Editing a minibinder against a DUF3455 protein from Cupriavidus

The surface covered by this binder was a set of β-strands and adjoining loops on a DUF3455 domain-containing protein from Cupriavidus, where nonpolar side chains lay among polar groups and accessible backbone. The 75-residue binder met it with two helices and a C-terminal tail. All structures and binding outcomes described here were computed, and none was measured in an assay.

Target sequence: MAISRHFDGAWLTVLGLSGVLASCATSRIAAPPDLQPADVRGTVAVLHAAGTQNYQCKRANDGQLLWTLVAPEATLTDDLGQVVVKHYAGPTWEAPDGSKITGKVLRQLPNAQTPDSIPLLLLQATSSGGPGLLSRTRYVQRLNTQGGQALPQTCTQEGQENRMPYRADYVFLE

Starting binder sequence: QDDEDDEEDERFEEFLIRLLRKVRELKRRVERMLKRNGGGDGAAARILRRILERLEKIQRVLLRLIQMLQSPDRV

Backbone model:
Amino acid sequence: MAISRHFDGAWLTVLGLSGVLASCATSRIAAPPDLQPADVRGTVAVLHAAGTQNYQCKRANDGQLLWTLVAPEATLTDDLGQVVVKHYAGPTWEAPDGSKITGKVLRQLPNAQTPDSIPLLLLQATSSGGPGLLSRTRYVQRLNTQGGQALPQTCTQEGQENRMPYRADYVFLE
Amino acid sequence: QDDEDDEEDERFEEFLIRLLRKVRELKRRVERMLKRNGGGDGAAARILRRILERLEKIQRVLLRLIQMLQSPDRV
Repeated sequence: MAISRHFDGAWLTVLGLSGVLASCATSRIAAPPDLQPADVRGTVAVLHAAGTQNYQCKRANDGQLLWTLVAPEATLTDDLGQVVVKHYAGPTWEAPDGSKITGKVLRQLPNAQTPDSIPLLLLQATSSGGPGLLSRTRYVQRLNTQGGQALPQTCTQEGQENRMPYRADYVFLE
Repeated sequence: QDDEDDEEDERFEEFLIRLLRKVRELKRRVERMLKRNGGGDGAAARILRRILERLEKIQRVLLRLIQMLQSPDRV
């Protein structure tokens, strides 16, 4: 039952690359229905992330070495290019005004438009800082992901680190 | 409910890791067979390359599934 929330049927369409190119029009309203919470009151912010997904080579129980995600490290900018939020372990989003949230993944979907990218997400948000921009955020959506996947090759040195570049749009919802 | 979901995810993750090991072993066997054919372009080598391509796709899917199970709180 819990596994199904990580493997929604949309992942089966990942193998087909559609010829739909990224349009010049914004797609911030285009979150898939599975990633839309039922009780949204409004949009707090839509921010653009650039940064890395940070991996470490760790040994699994059967002795295999695997690239394992440790944390994001990203800056989020508004439409004017101003840095508004830092994104790091927790996962945590933090604004300069002292407001800060942590997230818990509720749903994941493969990105059908860019199947080699990290998945789209819906997260439940909890405030862990003072009042400010992020304080009323109850959900976060990660959309329009590009990159960030671990290398497909087996890592060969336990403890080795790798930072994989990614971009995404984050929608903060109250 | 969250404890039961976590246990099921851990067991499925372990299954996928074991399956990944088998896929990696098969890939190494196919690579050795290609090496024994002297790297030629004959029909057998073409079939082996197609098999290797399919195993590589399966490996990528397994790695993505494993990563989704391992990292929901680290994204």

Each candidate was made from, and compared with, the best design up to that point, called the parent sequence. Edits always refer to the binder, and residues of the target are marked as such.

Candidate 1. Modeling suggested that, upon R60I + R64H, the binder lost affinity for the target. Both positions lay in helix 2. Arg64 had hydrogen-bonded to the backbone of target Pro115, whereas the shorter His64 bonded to and rested against target Gln149. Arg60 had made no lasting contact, and Ile60 only grazed the target. Isoleucine, branched at its β-carbon, suits a helix less well than arginine, which may have contributed. Neither edit was kept.

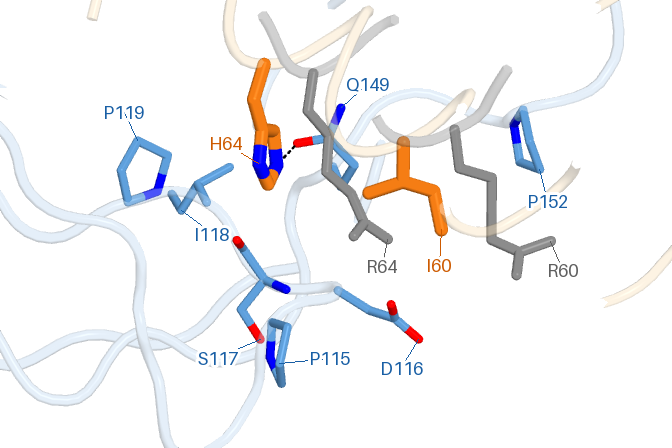
R60I + R64H near target Pro115, Asp116 and Gln149, with old side chains in gray, new ones in orange and target residues in blue. Each close-up shows one of several predicted models, with close polar atoms joined by dashes; a bond that most other predictions lack is treated as absent in the text.

Candidate 2. The F12V + M68L + S71E + D73S variant was predicted to bind less strongly than the parent sequence. In helix 2, Met68 had lain against target Gln108; Leu68 kept the backbone hydrogen bond to that residue but leaned on target Pro119. In the tail, Glu71 preserved the contact with target Leu69 and added a salt bridge to target Arg142, while Ser73 lost the light contacts of Asp73. Position 12 in helix 1 stayed off the interface. Binder Gln59 and Arg74 lost hydrogen bonds to the target backbone, so the new charge pair may have been outweighed by disturbances elsewhere. The parent was retained.

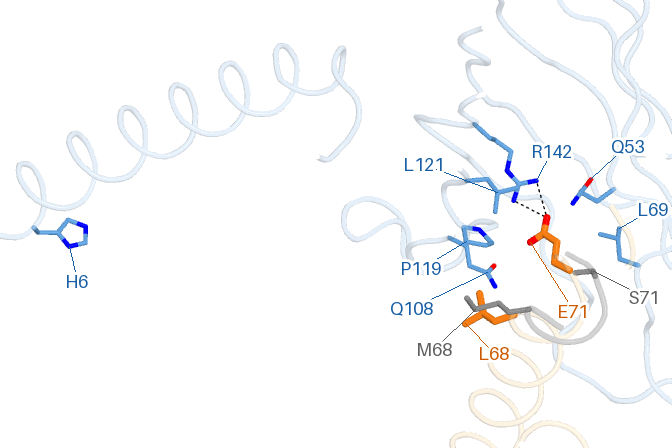
M68L and S71E with target Leu69, Gln108, Pro119 and Arg142.

Candidate 3. R24H + L65I left the design a much weaker binder in the prediction, with no reliable bound arrangement. Arg24 in helix 1 had hydrogen-bonded to target Gln64 and Thr154, a span suited to a long side chain with several donors. Histidine probably could not bridge it. Binder Leu65 in helix 2 had no persistent target contact, although its replacement could have affected the fold. Both edits were discarded.

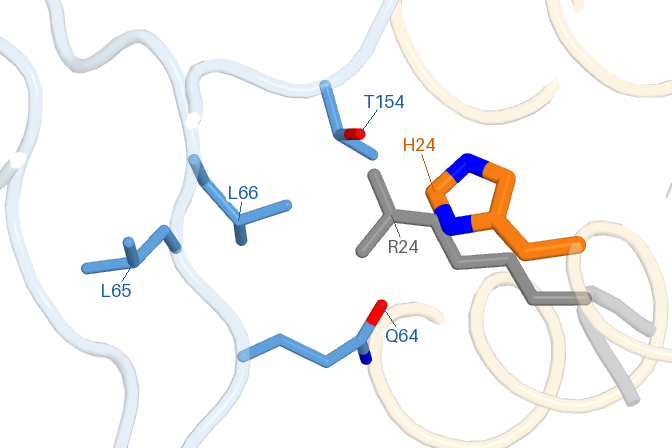
R24H with target Gln64, Leu65, Leu66 and Thr154.

Candidate 4. The predicted effect of I17N + L69G on binding was strongly negative, and the binder could no longer be placed with confidence. Ile17 in helix 1 had rested on target Ala60 and Leu66, nonpolar partners to which asparagine offers little. Binder Leu69 had not engaged the target, but glycine there could have frayed the end of helix 2. Either change might have been responsible, and neither was kept.

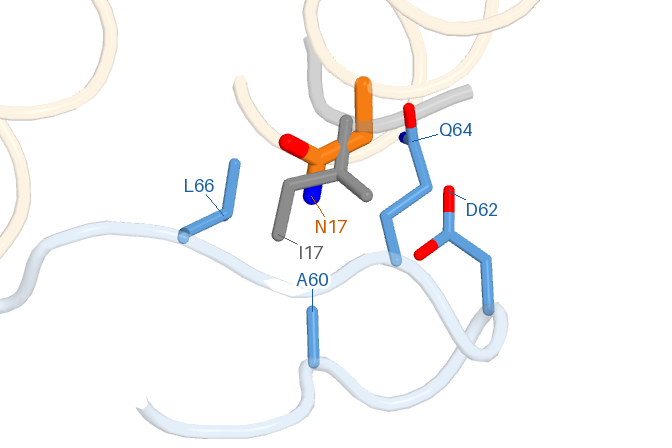
I17N with target Ala60, Asp62, Gln64 and Leu66.

Candidate 5. With L20N + Q67N, the modeled hold of the binder on the target tightened. Leu20 in helix 1 had only brushed the target, whereas Asn20 hydrogen-bonded to target Gln64. In helix 2, the marginal contacts of Gln67 gave way to hydrogen bonds from Asn67 to the backbone of target Trp67 and Leu69. An amide carries both a donor and an acceptor, which fits it to the free backbone groups of a strand. Nearby, binder Arg60 settled against target Pro152 as Gln59 lost its bond there. The two edits could not be credited separately, and the candidate became the parent sequence.

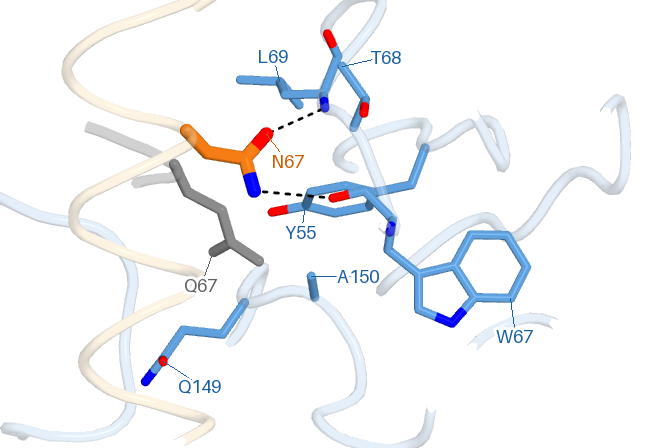
Q67N with target Tyr55, Trp67, Thr68 and Leu69.

Candidate 6. The I17Q + R74I variant was predicted to associate less readily than its parent. Gln17 preserved the contact with target Ala60 and the backbone hydrogen bond to target Gln64. In the tail, Ile74 still lay on target Leu69 and Val70, but could not reproduce the bond from Arg74 to the backbone of target Leu69. Binder Leu63 and Ser71 also lost contacts. Removing a positive charge near target Lys58, together with some new contacts elsewhere, apparently did not compensate. The edits were dropped.

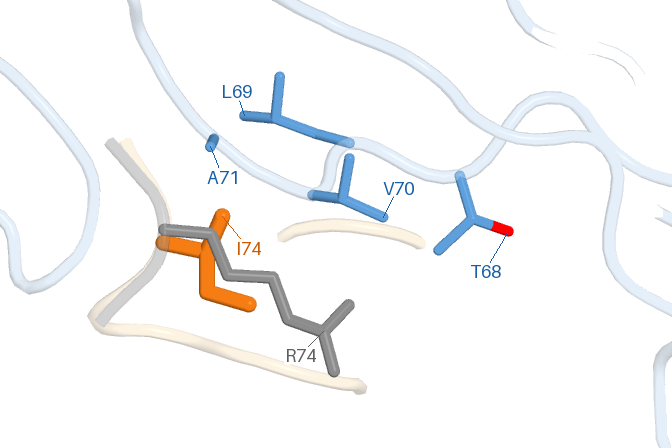
R74I with target Thr68, Leu69, Val70 and Ala71.

Candidate 7. In the model, R21P + R24V cost the binder affinity. Arg21 in helix 1 had formed a salt bridge with target Asp62, bonded to its backbone and lain against target Gln64. Pro21 only skimmed target Gln64, and Val24 lost the hydrogen bonds of Arg24 to target Gln64 and Thr154. The loss of this polar network was the likely cause, perhaps compounded by proline, which lacks the backbone NH that a helix needs. The parent sequence stood.

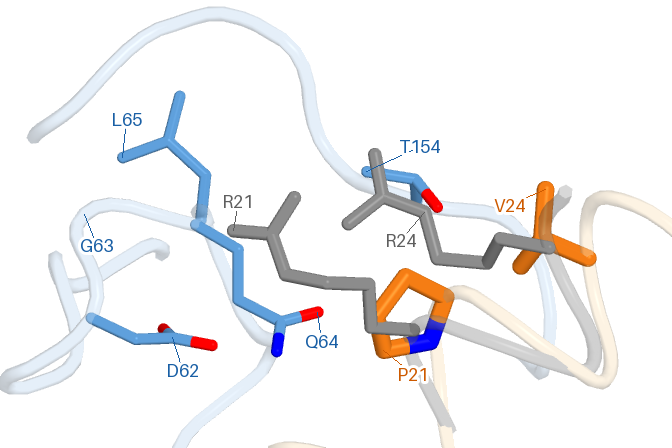
R21P + R24V with target Asp62, Gln64 and Thr154.

Candidate 8. The R64Q + Q70A variant was predicted to bind more strongly. In helix 2, Arg64 had bonded to the backbone of target Pro115 and lain on target Pro119, whereas Gln64 made only glancing contacts. Ala70 gave up a faint contact with target Thr68. These losses did not explain the result, but the tail also adjusted: binder Asp73 formed a backbone-to-backbone hydrogen bond with target Gly90, and Arg74 moved its bond from the backbone of target Leu69 to that of target Val70. Smaller side chains may have let the tail seat better. Both edits were carried forward.

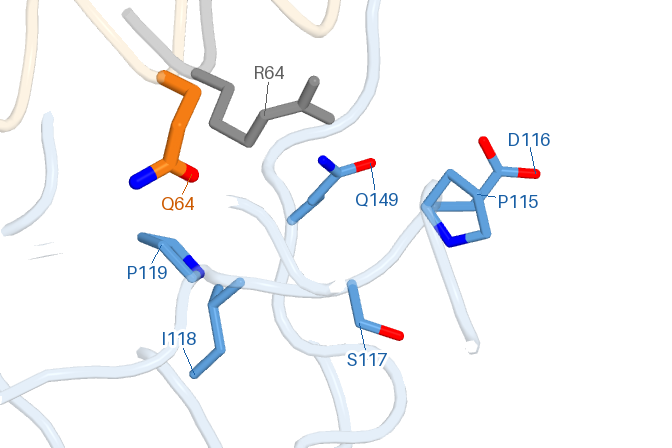
R64Q with target Pro115, Ile118, Pro119 and Gln149.

Candidate 9. I17V + R24Q left the design about as good a binder as its parent, by prediction. Val17 rested on target Leu66 instead of target Ala60 and kept the backbone bond to target Gln64. Binder Gln24 lost the bond to target Gln64 but still reached target Thr154, while the backbone of binder Arg21 gained a bond to target Gln64. A smaller aliphatic residue and a flexible, neutral donor thus seemed acceptable together. With no clear gain, the parent was retained.

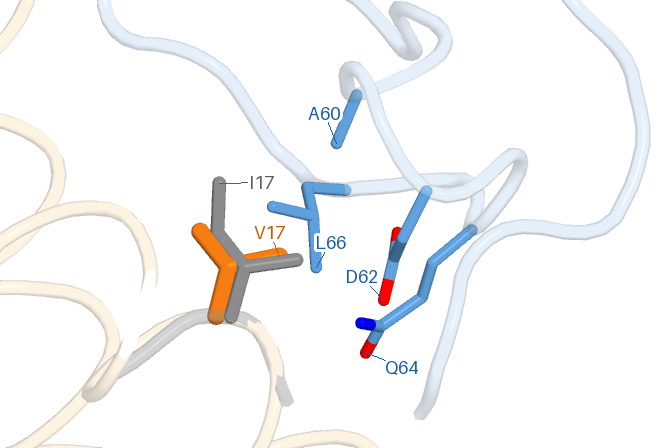
I17V with target Ala60, Asp62, Gln64 and Leu66.

Candidate 10. The computed effect of E14A + L63F on binding was negative. Ala14 in helix 1 lost the slight contact of Glu14 with target Asn61. Leu63 in helix 2 had lightly touched target Leu66, Ala150 and Leu151, whereas Phe63 pressed against target Pro152. Aromatic rings often pack well on proline, but here binder Arg60 lost its own contact with that residue, and Arg74 lost its bond to target Val70. The ring may simply have displaced a neighbor. Neither edit was adopted.

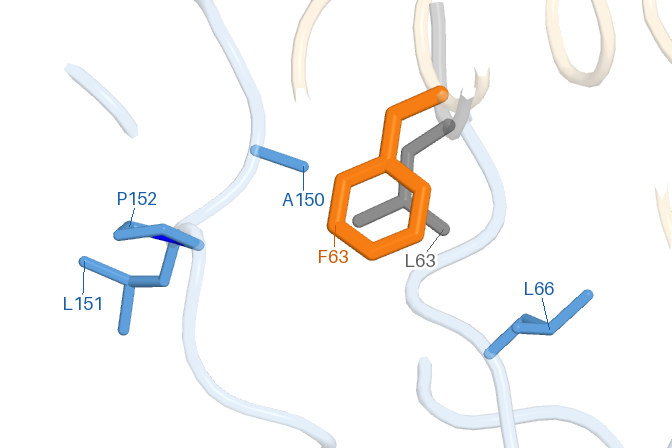
L63F with target Leu66, Ala150, Leu151 and Pro152.

Candidate 11. With I17L + L63G, the predicted grip on the target loosened. Leu17 kept the contacts of Ile17 and added one with target Asp62. Gly63 made no lasting contact, and binder Glu56 and Arg60 both came away from target Pro152. Glycine favors a helix poorly, so helix 2 was the more plausible source of the loss, though the edits were not tested separately. The parent was unchanged.

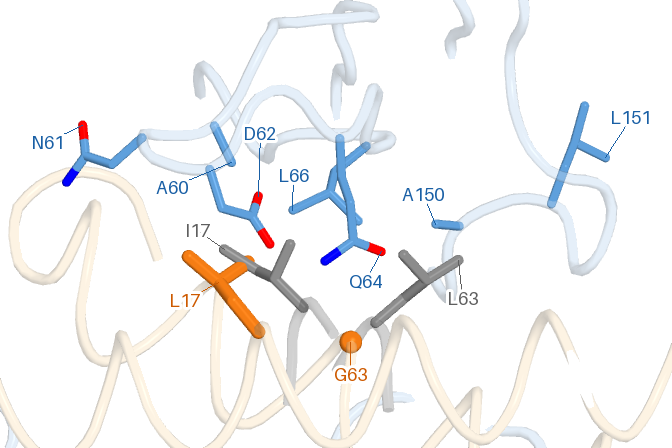
I17L + L63G with target Ala60, Asp62, Leu66, Ala150 and Leu151.

Candidate 12. The N20D + R21I variant was predicted to associate far less readily, and no dependable complex emerged. Asn20 had bonded to target Gln64, and Arg21 had paired with target Asp62. Together the edits removed a positive charge and introduced a negative one near this acidic loop, probably turning attraction into repulsion. Both were rejected.

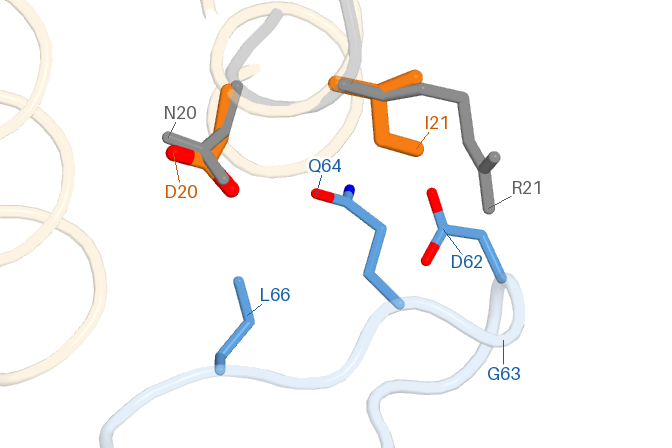
N20D + R21I, overlaid on the pose of the parent sequence, with target Asp62, Gly63, Gln64 and Leu66.

Candidate 13. Modeling indicated that, upon R24H + N67Q, the binder lost much of its affinity. Gln67 reproduced the bonds of Asn67 to the backbone of target Trp67 and Leu69, showing that either amide could reach the strand. His24, however, made neither hydrogen bond of Arg24 and scarcely met target Thr154. Binder Glu56 and Arg60 also left target Pro152. Since R24H had appeared in candidate 3 as well, the rigid histidine ring was the leading suspect. The edits were not kept.

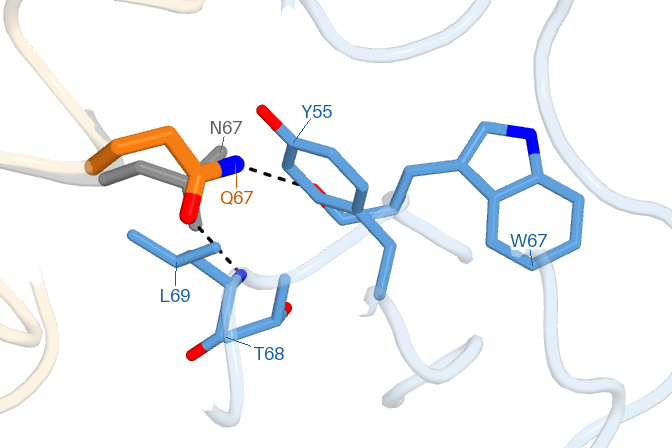
N67Q with target Tyr55, Trp67, Thr68 and Leu69.

Candidate 14. The E56Q + V75A variant was computed to bind less strongly. Glu56 in helix 2 had lain against target Pro152, and Gln56 did not. The terminal Val75 had nestled against target Pro91 and Leu121, whereas Ala75 only skimmed the surrounding residues, presumably being too small to fill this largely nonpolar patch. Binder Arg74 also lost its bond to target Val70. The parent sequence was retained.

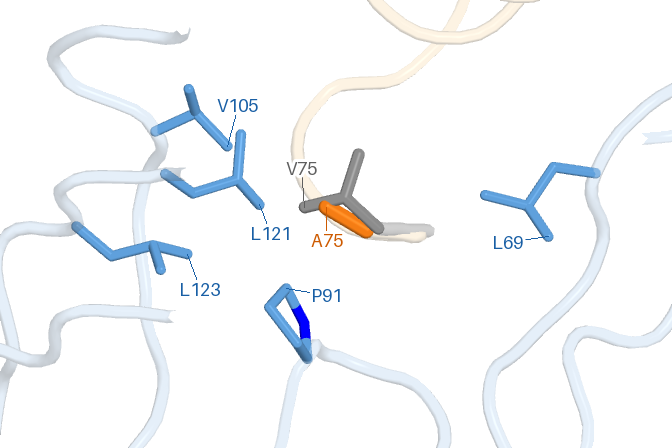
V75A with target Pro91, Val105, Leu121 and Leu123.

Candidate 15. Q1G + N20L + R60A + R74K made the design a stronger binder in the prediction. Position 1 remained away from the target. Restoring Leu20 gave up the bond to target Gln64, which was therefore dispensable in this setting. With Ala60, neither position 56 nor position 60 rested on target Pro152, but binder Gln59 regained its bond to that residue's backbone. Lys74 kept the packing on target Leu69 and Val70 without the hydrogen bond of Arg74, and binder Arg24 gained a bond to the backbone of target Leu65. Better seating of both helices was a possible explanation, but no single edit could be credited. All four were kept.

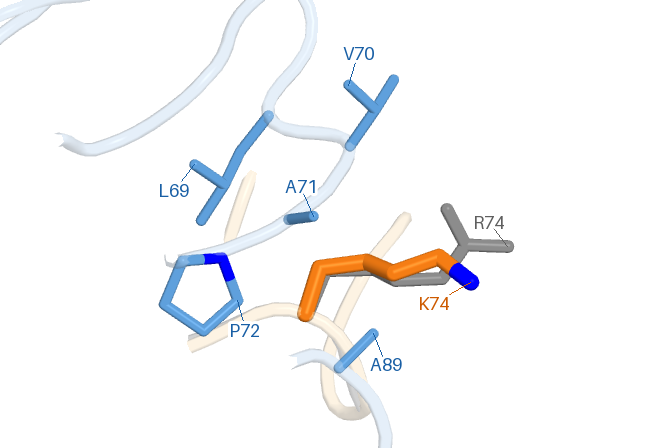
R74K with target Leu69, Val70, Ala71 and Pro72.

Candidate 15 was the best design overall, with a confidently modeled interface and much better predicted binding than the start. Its net edits were Q1G + R60A + R64Q + Q67N + Q70A + R74K.

Final binder sequence: GDDEDDEEDERFEEFLIRLLRKVRELKRRVERMLKRNGGGDGAAARILRRILERLEKIQAVLLQLINMLASPDKV

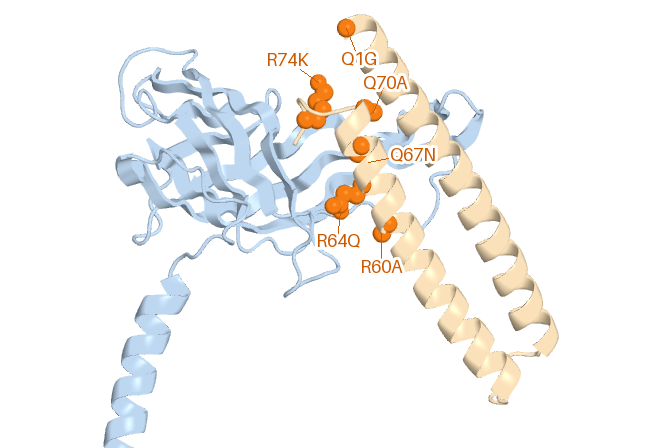
The final complex, with the target in pale blue, the binder in pale orange and side chains that differ from the start as orange spheres.

In helix 1, the predictions favored an aliphatic residue at position 17 near target Ala60 and Leu66, Arg21 paired with target Asp62, and a long, flexible donor at position 24 reaching target Thr154. In helix 2, they favored an amide at position 67 to bond with the backbone of target Trp67 and Leu69, with Gln59 bonded to target Pro152, Leu63 on target Trp67 and Met68 on target Val105 and Gln108. Smaller, neutral residues at positions 60, 64 and 70 accompanied the gains. In the tail, the preferred arrangement placed the backbone of Asp73 against target Gly90, lysine or arginine at position 74 across target Leu69 and Val70, and Val75 on target Pro91 and Leu121.

The predictions disfavored histidine at position 24, loss of Arg21, negative charge near target Asp62, glycine or proline within the helices, an aromatic ring at position 63 and a smaller residue at position 75. Because every candidate combined edits, these preferences remained inferences from the series as a whole.